Q: An arginine stands out on the face of this target, a positive charge on a helix with greasy residues close by. The target is a Toprim domain-containing protein from Archaea, and the partner is a 63-residue minibinder. What do I need before we discuss mutations?
Target sequence: MHYQEQGAWTRFGGIPVVVEGTRDERTLRALGFTGPIEKVNRGWDRPRLIAYLHSEYCSRPTPDRSPSVILLMDWDRTGGRIQSSIRERLMAMDCPVDEDLRNVLLRTMKPEGRTVESLWLMPHLLIH
Starting binder sequence: EEEEAIEELLEELEELRRRTRRRRARRRRRGRSGASKYGIDYNSFLSKLISIYSTVLFILIFQ

The two are predicted to dock like this:
């Protein structure tokens, strides 16, 4: 279950992970991430999503060089287009983003495992 | 090879965890406050990923 009730204080003190959809959110929670999660697929157009992310996470000062959001779209071709679109729009509004985890996974994960969901599924498949 | 891919993943995740810890350390310059639980949550998440894939690597090497 996704909780937004942490959002009020974590909005001022936490950096969200932005993922594509609900399966990705469930995966992050199963893997132990307890911070804020924002989903791209929520029935909003891109400008509305960008305005929301900026308002929630980028309107307040952050520590020097700290990103305001972590972007983690699937590291396949479709996810890459979404990732680039959001990065460019947020950076144009002076909202720093972190793509480091996605870049690690893109460099190291097999092509058939290039979704956030695979972070949970691949260990189980490899062991079994 | 699966083992080599997982080794590379683990090396990269450990570097990312170190980078994230440096960001948290800079924030602590204002006392112990670490006011953002999110930085702690993300570092713990990276540690969990490292643990899971370390276990997978161990099993693959010693099967």
């Amino acid at each position: 279950m996704h909780y937004q009730e942490q959002g009020a204080w974590t909005r001022f003190g936490g950096i969200p992970v932005v993922v594509e959809g609900t399966r990705d959110e469930r995966t992050l929670r199963a893997l132990g991430f307890t911070g804020p999660i924002e989903k791209v697929n929520r029935g909003w157009d891109r400008p509305r999503l960008i305005a929301y992310l900026h308002s929630e996470y980028c309107s307040r000062p952050t520590p020097d060089r700290s990103p305001s959001v972590i972007l983690l779209m699937d590291w396949d071709r479709t996810g890459g287009r979404i990732q680039s679109s959001i990065r460019e729009r947020l950076m144009a509004m002076d909202c720093p983003v972190d793509e480091d985890l996605r870049n690690v996974l893109l460099r190291t994960m097999k092509p058939e495992g290039r979704t956030v969901e695979s972070l949970w599924l691949m260990p189980h498949l490899l062991i079994h | 090879e699966e083992e080599e891919a997982i080794e590379e993943l683990l090396e990269e995740l450990e570097e990312l965890r170190r980078r994230t810890r440096r960001r948290r350390a800079r924030r602590r310059r204002r006392g112990r406050s670490g006011a953002s639980k999110y930085g702690i949550d993300y570092n713990s998440f990276l540690s969990k990923l490292i643990s899971i894939y370390s276990t997978v690597l161990f099993i693959l090497i010693f099967q």

A: That arginine is the target's R107. In the starting design, the binder's helix 1 brings charged side chains to it and its neighbours, while helix 2 lays mostly greasy ones on target residues such as L28, L31 and P123. Everything here, structures and outcomes alike, is computed; nothing has been measured. The starting design is our first baseline.

Q: Take E12Y, in the middle of the binder's helix 1. Gain, loss or neutral for binding?

A: Loss, and a large one by prediction. In the baseline, binder E12 forms a salt bridge with target R107 and rests against V104. With Y12 the model finds no placement it trusts. A likely reason is that tyrosine has no negative charge to offer R107. The baseline is unchanged.

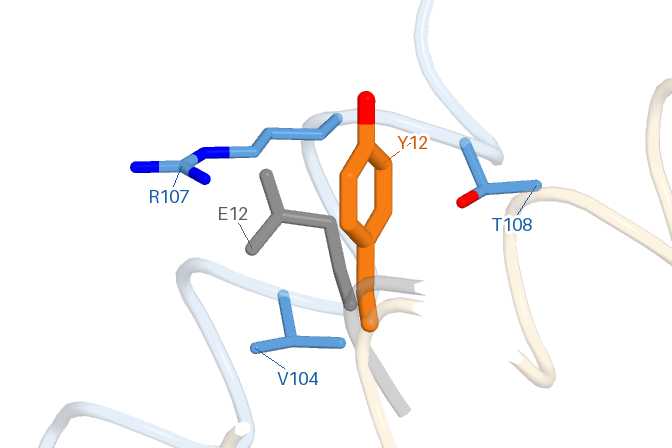
Close-up of E12Y, with the old side chain in gray, the new one in orange and target residues V104, R107 and T108 in blue. The close-ups each come from a single predicted structure, whose polar contacts are dashed; the text follows the consensus of the predictions, so the two can differ.

Q: Next, a triple mutant: Y38H in the loop between the helices, with F45A and K48R on helix 2. Does predicted binding to the target go down?

A: Yes, it is predicted to go down, by a wide margin. Binder Y38 had been touching target I15, F45 had filled a greasy spot between L28, L31 and F33, and K48 had only grazed L31. The mutant gets no reliable pose. Alanine is probably too small to fill F45's place, but the three mutations came together, so none can be singled out. The baseline stays.

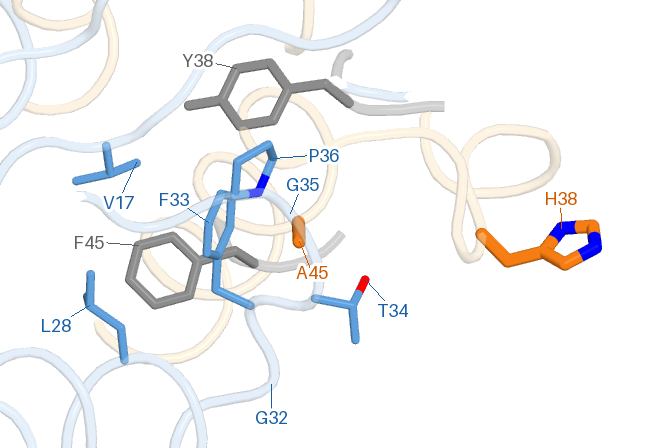
Close-up of Y38H and F45A, laid onto the earlier design's pose, with target residues V17, L28, G32, F33, T34, G35 and P36.

Q: Statement: A5R, near the start of helix 1, would impair recognition of the target. True?

A: Not true; recognition is predicted to improve. The small A5 made only slight contact with target T108. R5 reaches further, with a salt bridge to E112 and a side-chain hydrogen bond to the backbone of K110. The plain inference is that a long, positive side chain suits the acidic E112. Binder L16 also gains contact with V104. A5R is carried forward into the new baseline.

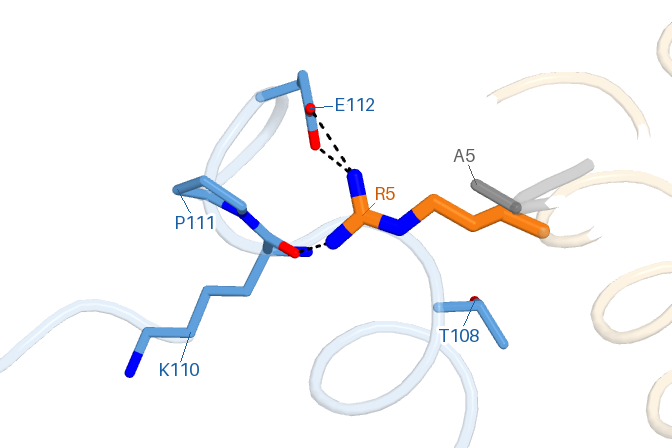
Close-up of A5R with target residues T108, K110, P111 and E112.

Q: Now R5W and E12T on helix 1, plus L49M on helix 2. Does this mutant weaken binding?

A: Yes, heavily, according to the model. The baseline's R5 holds target E112 and the backbone of K110, E12 pairs with R107, and L49 sits against L31. In the mutant, none of these positions has a trustworthy pose. Tryptophan and threonine carry no charge, so both salt bridges would be lost, which may explain the drop. The trial cannot divide the blame, and the baseline is kept.

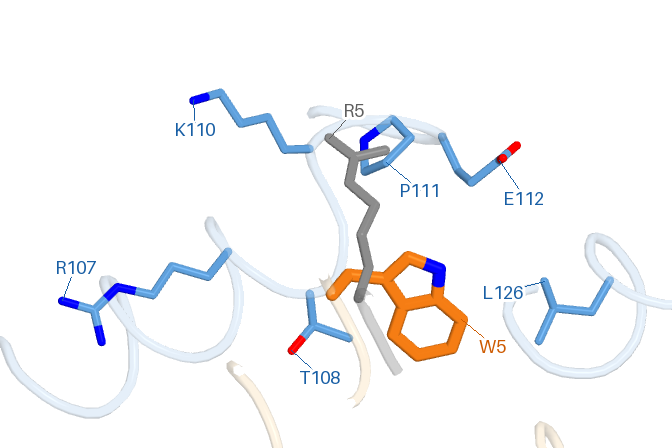
Close-up of R5W with target residues R107, T108, K110, P111, E112 and L126.

Q: E2R, at the very start of helix 1: gain, loss or neutral?

A: Loss, predicted to be large. Binder E2 sits near target E112, negative beside negative, so an arginine looks sensible on charge alone. Yet the model cannot place this mutant with confidence, and the contacts do not explain why. The baseline keeps E2.

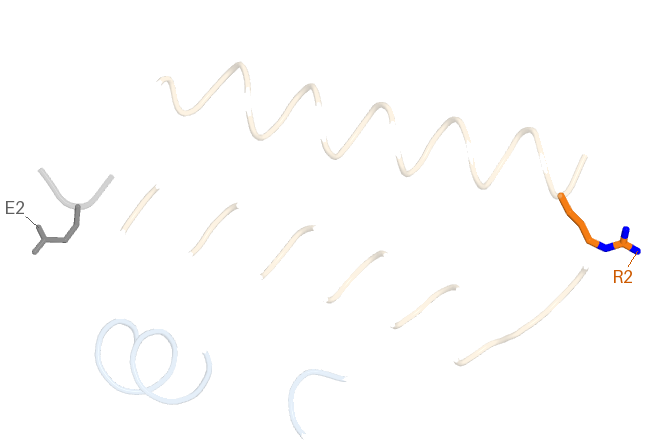
Close-up of E2R, laid onto the earlier design's pose, with no target residue near enough to be drawn.

Q: What if E2R comes with I6V, also on helix 1, and K37N in the loop? Does predicted binding go down?

A: No, it is predicted to go up. Binder R2 now lies against target L126 and hydrogen-bonds to its backbone, where E2 had only faced the like charge of E112. V6 touches L126 as lightly as I6 did, and N37 makes less contact with G13 than K37 had. Binder Y53 gains L126, while D41 loses F33 and L49 loses L31. Relief of the charge clash may help, but E2R alone did not succeed, so the credit belongs to the set. All three mutations join A5R in the baseline.

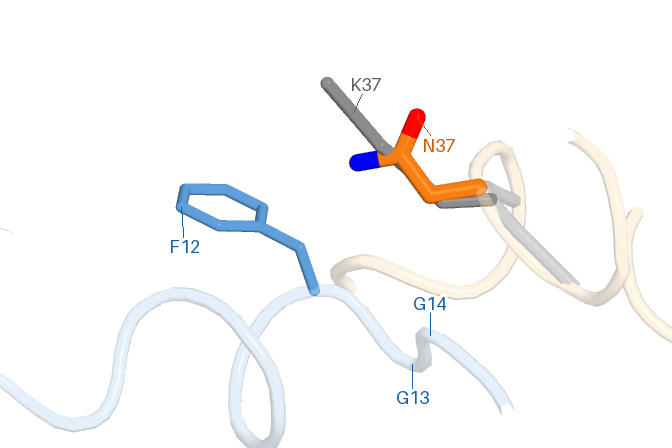
Close-up of K37N with target residues F12, G13 and G14.

Q: Statement: Y53L, on helix 2, would impair recognition. True?

A: True; recognition is predicted to be strongly impaired. Binder Y53 lies against target M109, M122, P123 and L126, and L53 keeps only M122. The likely reason is that leucine lacks the broad aromatic ring that covers this greasy patch. Elsewhere, R2 and R5 lose hydrogen bonds to the target's backbone, and new contacts from R27, D41 and I52 do not make up for it. The baseline keeps Y53.

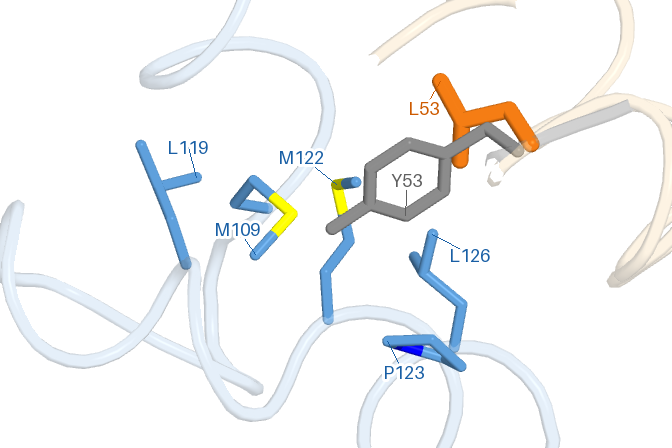
Close-up of Y53L with target residues M109, L119, M122, P123 and L126.

Q: Does I59T, near the end of helix 2, weaken binding?

A: No, predicted binding stays about level. Binder I59 rests on target I127, and T59 still does. Threonine is more polar but similar in size, which may be why the contact survives. With no clear gain, the mutation is not carried forward.

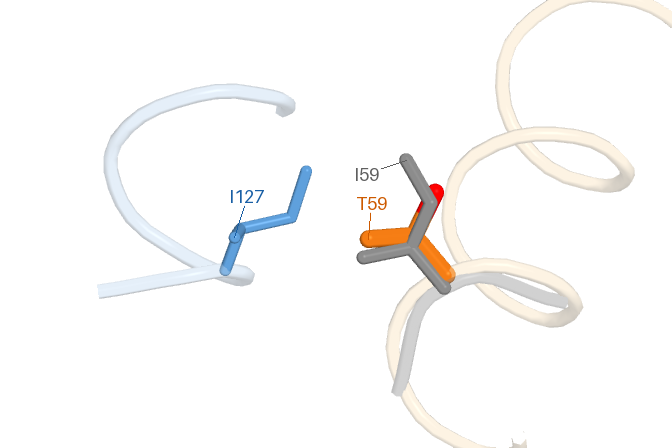
Close-up of I59T with target residue I127.

Q: R26G, towards the end of helix 1: gain, loss or neutral?

A: A predicted loss, plain but not among the largest. Binder R26 only skims target D64 and S66, and G26 has no steady contact at all. The bigger change is nearby: R23 loses its salt bridge with D98 and its contact with P67, though Y38 moves in on both residues. Glycine tends to loosen a helix, which could disturb these neighbours. The baseline keeps R26.

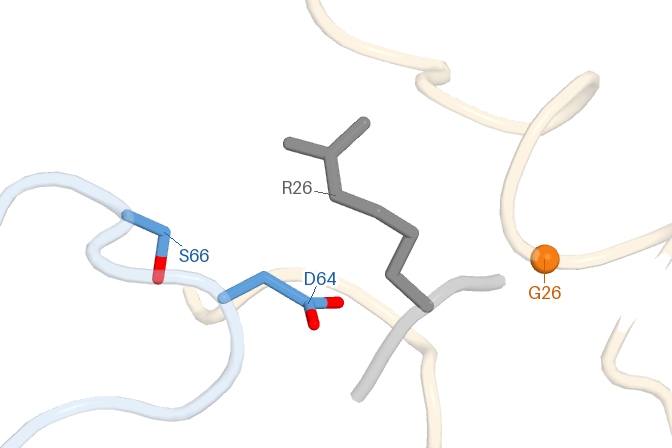
Close-up of R26G with target residues D64 and S66.

Q: After Q63L, at the binder's last residue, does predicted binding go down?

A: Yes, the model puts it plainly lower. Binder Q63 barely reaches target I127, and L63 has no steady contact. L49 regains L31, which would normally look helpful, so the contacts do not really account for the result. The baseline stays as it is.

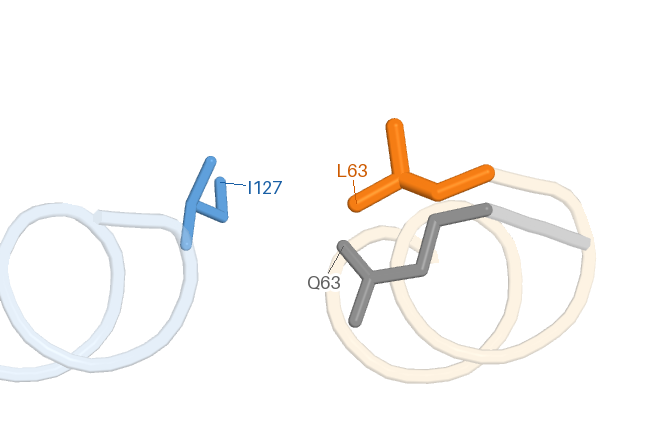
Close-up of Q63L with target residue I127.

Q: Statement: R32E, in the loop, would impair recognition. True?

A: Not true; recognition is predicted to improve. Binder R32 was lightly touching target R60, positive near positive. E32 makes only a light contact with P63, but nearby R30 gains a salt bridge with D64 and R27 a hydrogen bond to S66. Removing a like charge near R60 may be what helps. R32E joins the baseline.

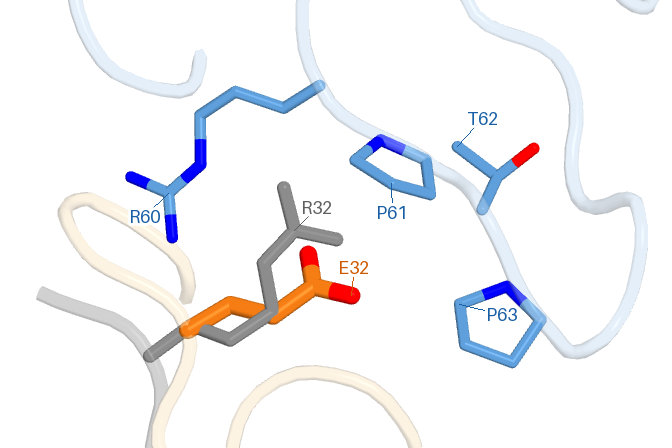
Close-up of R32E with target residues R60, P61, T62 and P63.

Q: Does L60I, near the end of helix 2, weaken binding?

A: No, binding looks about the same in the prediction. Binder L60 only brushes target L126 and I127, and I60 brushes L126 alone. R2 trades its contact with the L126 side chain for a hydrogen bond to the backbone of I127. Swapping one greasy side chain for another of equal size is a mild change, which fits the result. The baseline keeps L60.

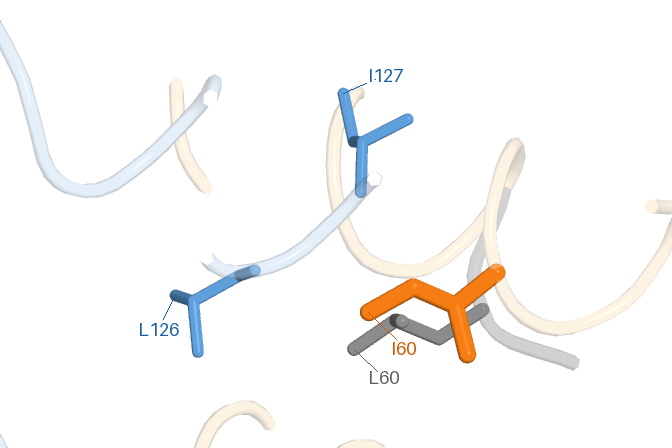
Close-up of L60I with target residues L126 and I127.

Q: R5Y and E8W on helix 1, with L60V on helix 2: gain, loss or neutral?

A: Loss, and the predicted drop is large. The baseline's R5 bridges to target E112 and bonds to the backbone of T108 and K110, while E8 pairs with R107 and touches T108. L60 makes only light contact. The mutant has no dependable pose. Two charged partners are replaced by uncharged aromatics, a plausible cause, though the mutations were not separated. The baseline holds.

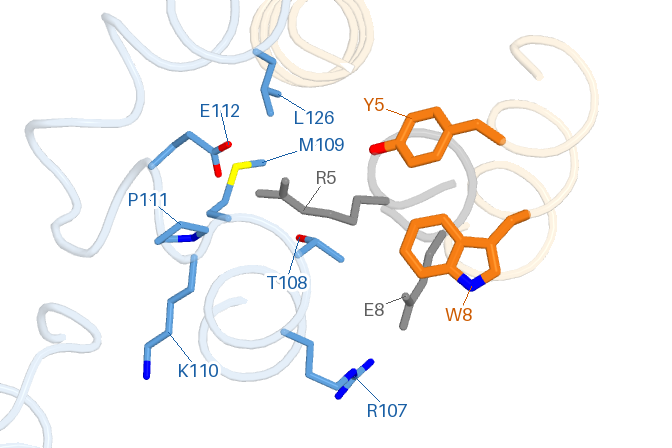
Close-up of R5Y and E8W, laid onto the earlier design's pose, with target residues R107, T108, M109, K110, P111, E112 and L126.

Q: Back to position 26, now with R26E. Does predicted binding go down?

A: No, it is predicted to stay about level. In the current baseline, binder R26 has a salt bridge with target D64; E26 gives that up and barely touches it. Other arginines nearby, such as R30, still pair with D64, which may soften the loss. The mutation is not adopted.

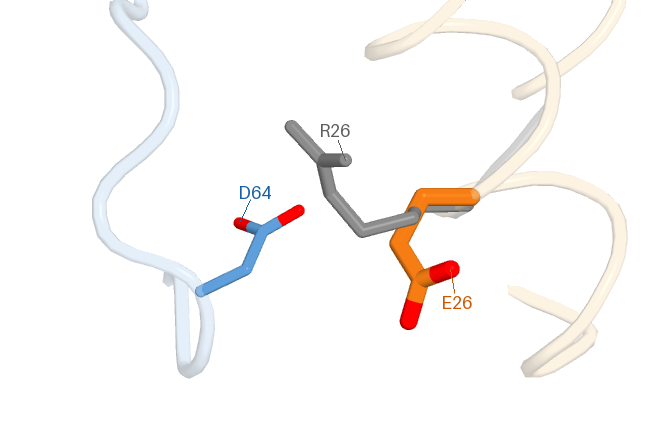
Close-up of R26E with target residue D64.

Q: Statement: G34R, in the loop, would impair recognition. True?

A: Not true; recognition is predicted to hold steady. Binder G34 lightly touches target F12 and G13, while R34 lies against W9 and T10. The larger side chain finds more surface, yet the prediction shows no clear benefit, and the contacts do not say why. The baseline keeps G34.

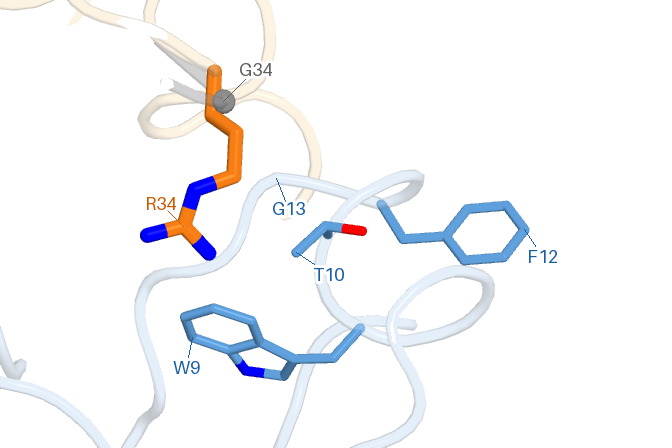
Close-up of G34R with target residues W9, T10, F12 and G13.

Q: Does I52E, in the middle of helix 2, weaken binding?

A: Yes, greatly, in the prediction. Binder I52 rests on target P123, and E52 has no steady contact. A charged side chain probably fits this greasy surface poorly. The salt bridges from R23 to D98 and from R26 to D64 vanish too, as does Y38's hydrogen bond to the backbone of P67. The baseline keeps I52.

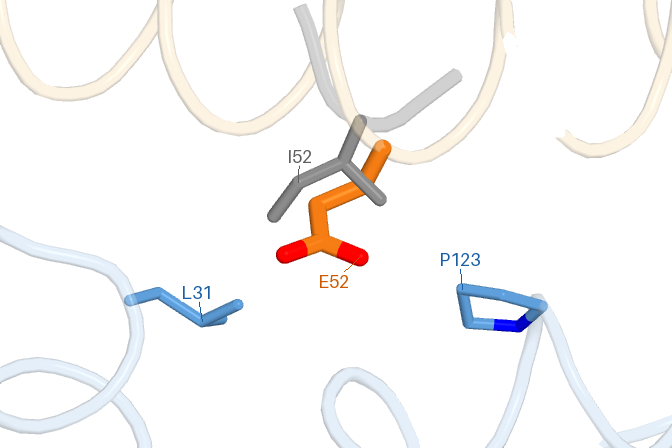
Close-up of I52E with target residues L31 and P123.

Q: So which design comes out best overall?

A: The baseline carrying E2R, A5R, I6V, R32E and K37N, which is predicted to be far better than the starting design.
Final binder sequence: EREERVEELLEELEELRRRTRRRRARRRRRGESGASNYGIDYNSFLSKLISIYSTVLFILIFQ

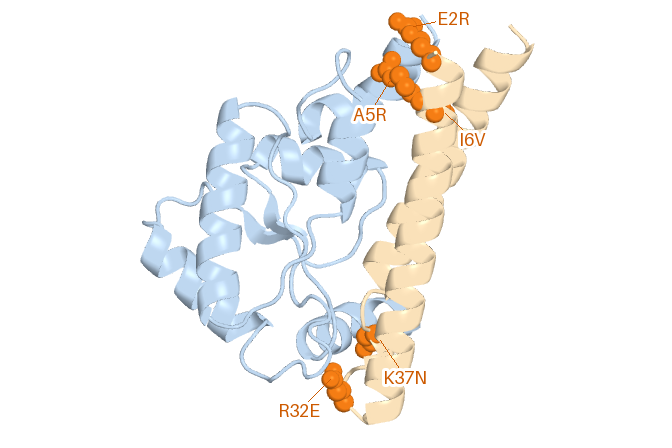
The whole final complex, with the target in pale blue, the binder in pale orange and the side chains that differ from the start as orange spheres.

Q: What does this target want from a binder?

A: On helix 1, the predictions favor charges matched to the target's own. Glutamate at position 12 faces R107, and both replacements tried there, tyrosine alone and threonine in a set, fared badly. Glutamate at 8 also pairs with R107, and arginine at 5 suits E112, though their replacements were tested only in groups. Arginine at 2 is favored only alongside I6V and K37N; alone it did badly. Arginines at 19, 23, 27 and 30 meet D100, D98, S66 and D64, but were never mutated.

On helix 2, the predictions favor greasy or aromatic side chains. Position 53 wants tyrosine rather than leucine, and position 52 wants isoleucine rather than a charge. Phenylalanine at 45 fills the space by L28, L31 and F33, though its loss was tested only with other mutations. The end of the helix is more forgiving: threonine at 59 and isoleucine at 60 changed little, but leucine at 63 did worse than glutamine.

Around the loop, glutamate at 32 is favored over arginine near R60, and position 34 accepts arginine without gain. Position 26 tolerates glutamate but not glycine, so an intact helix may matter more there than the charge. Above all, the predictions advise against removing the charges that face R107 and E112, or putting a charge against P123.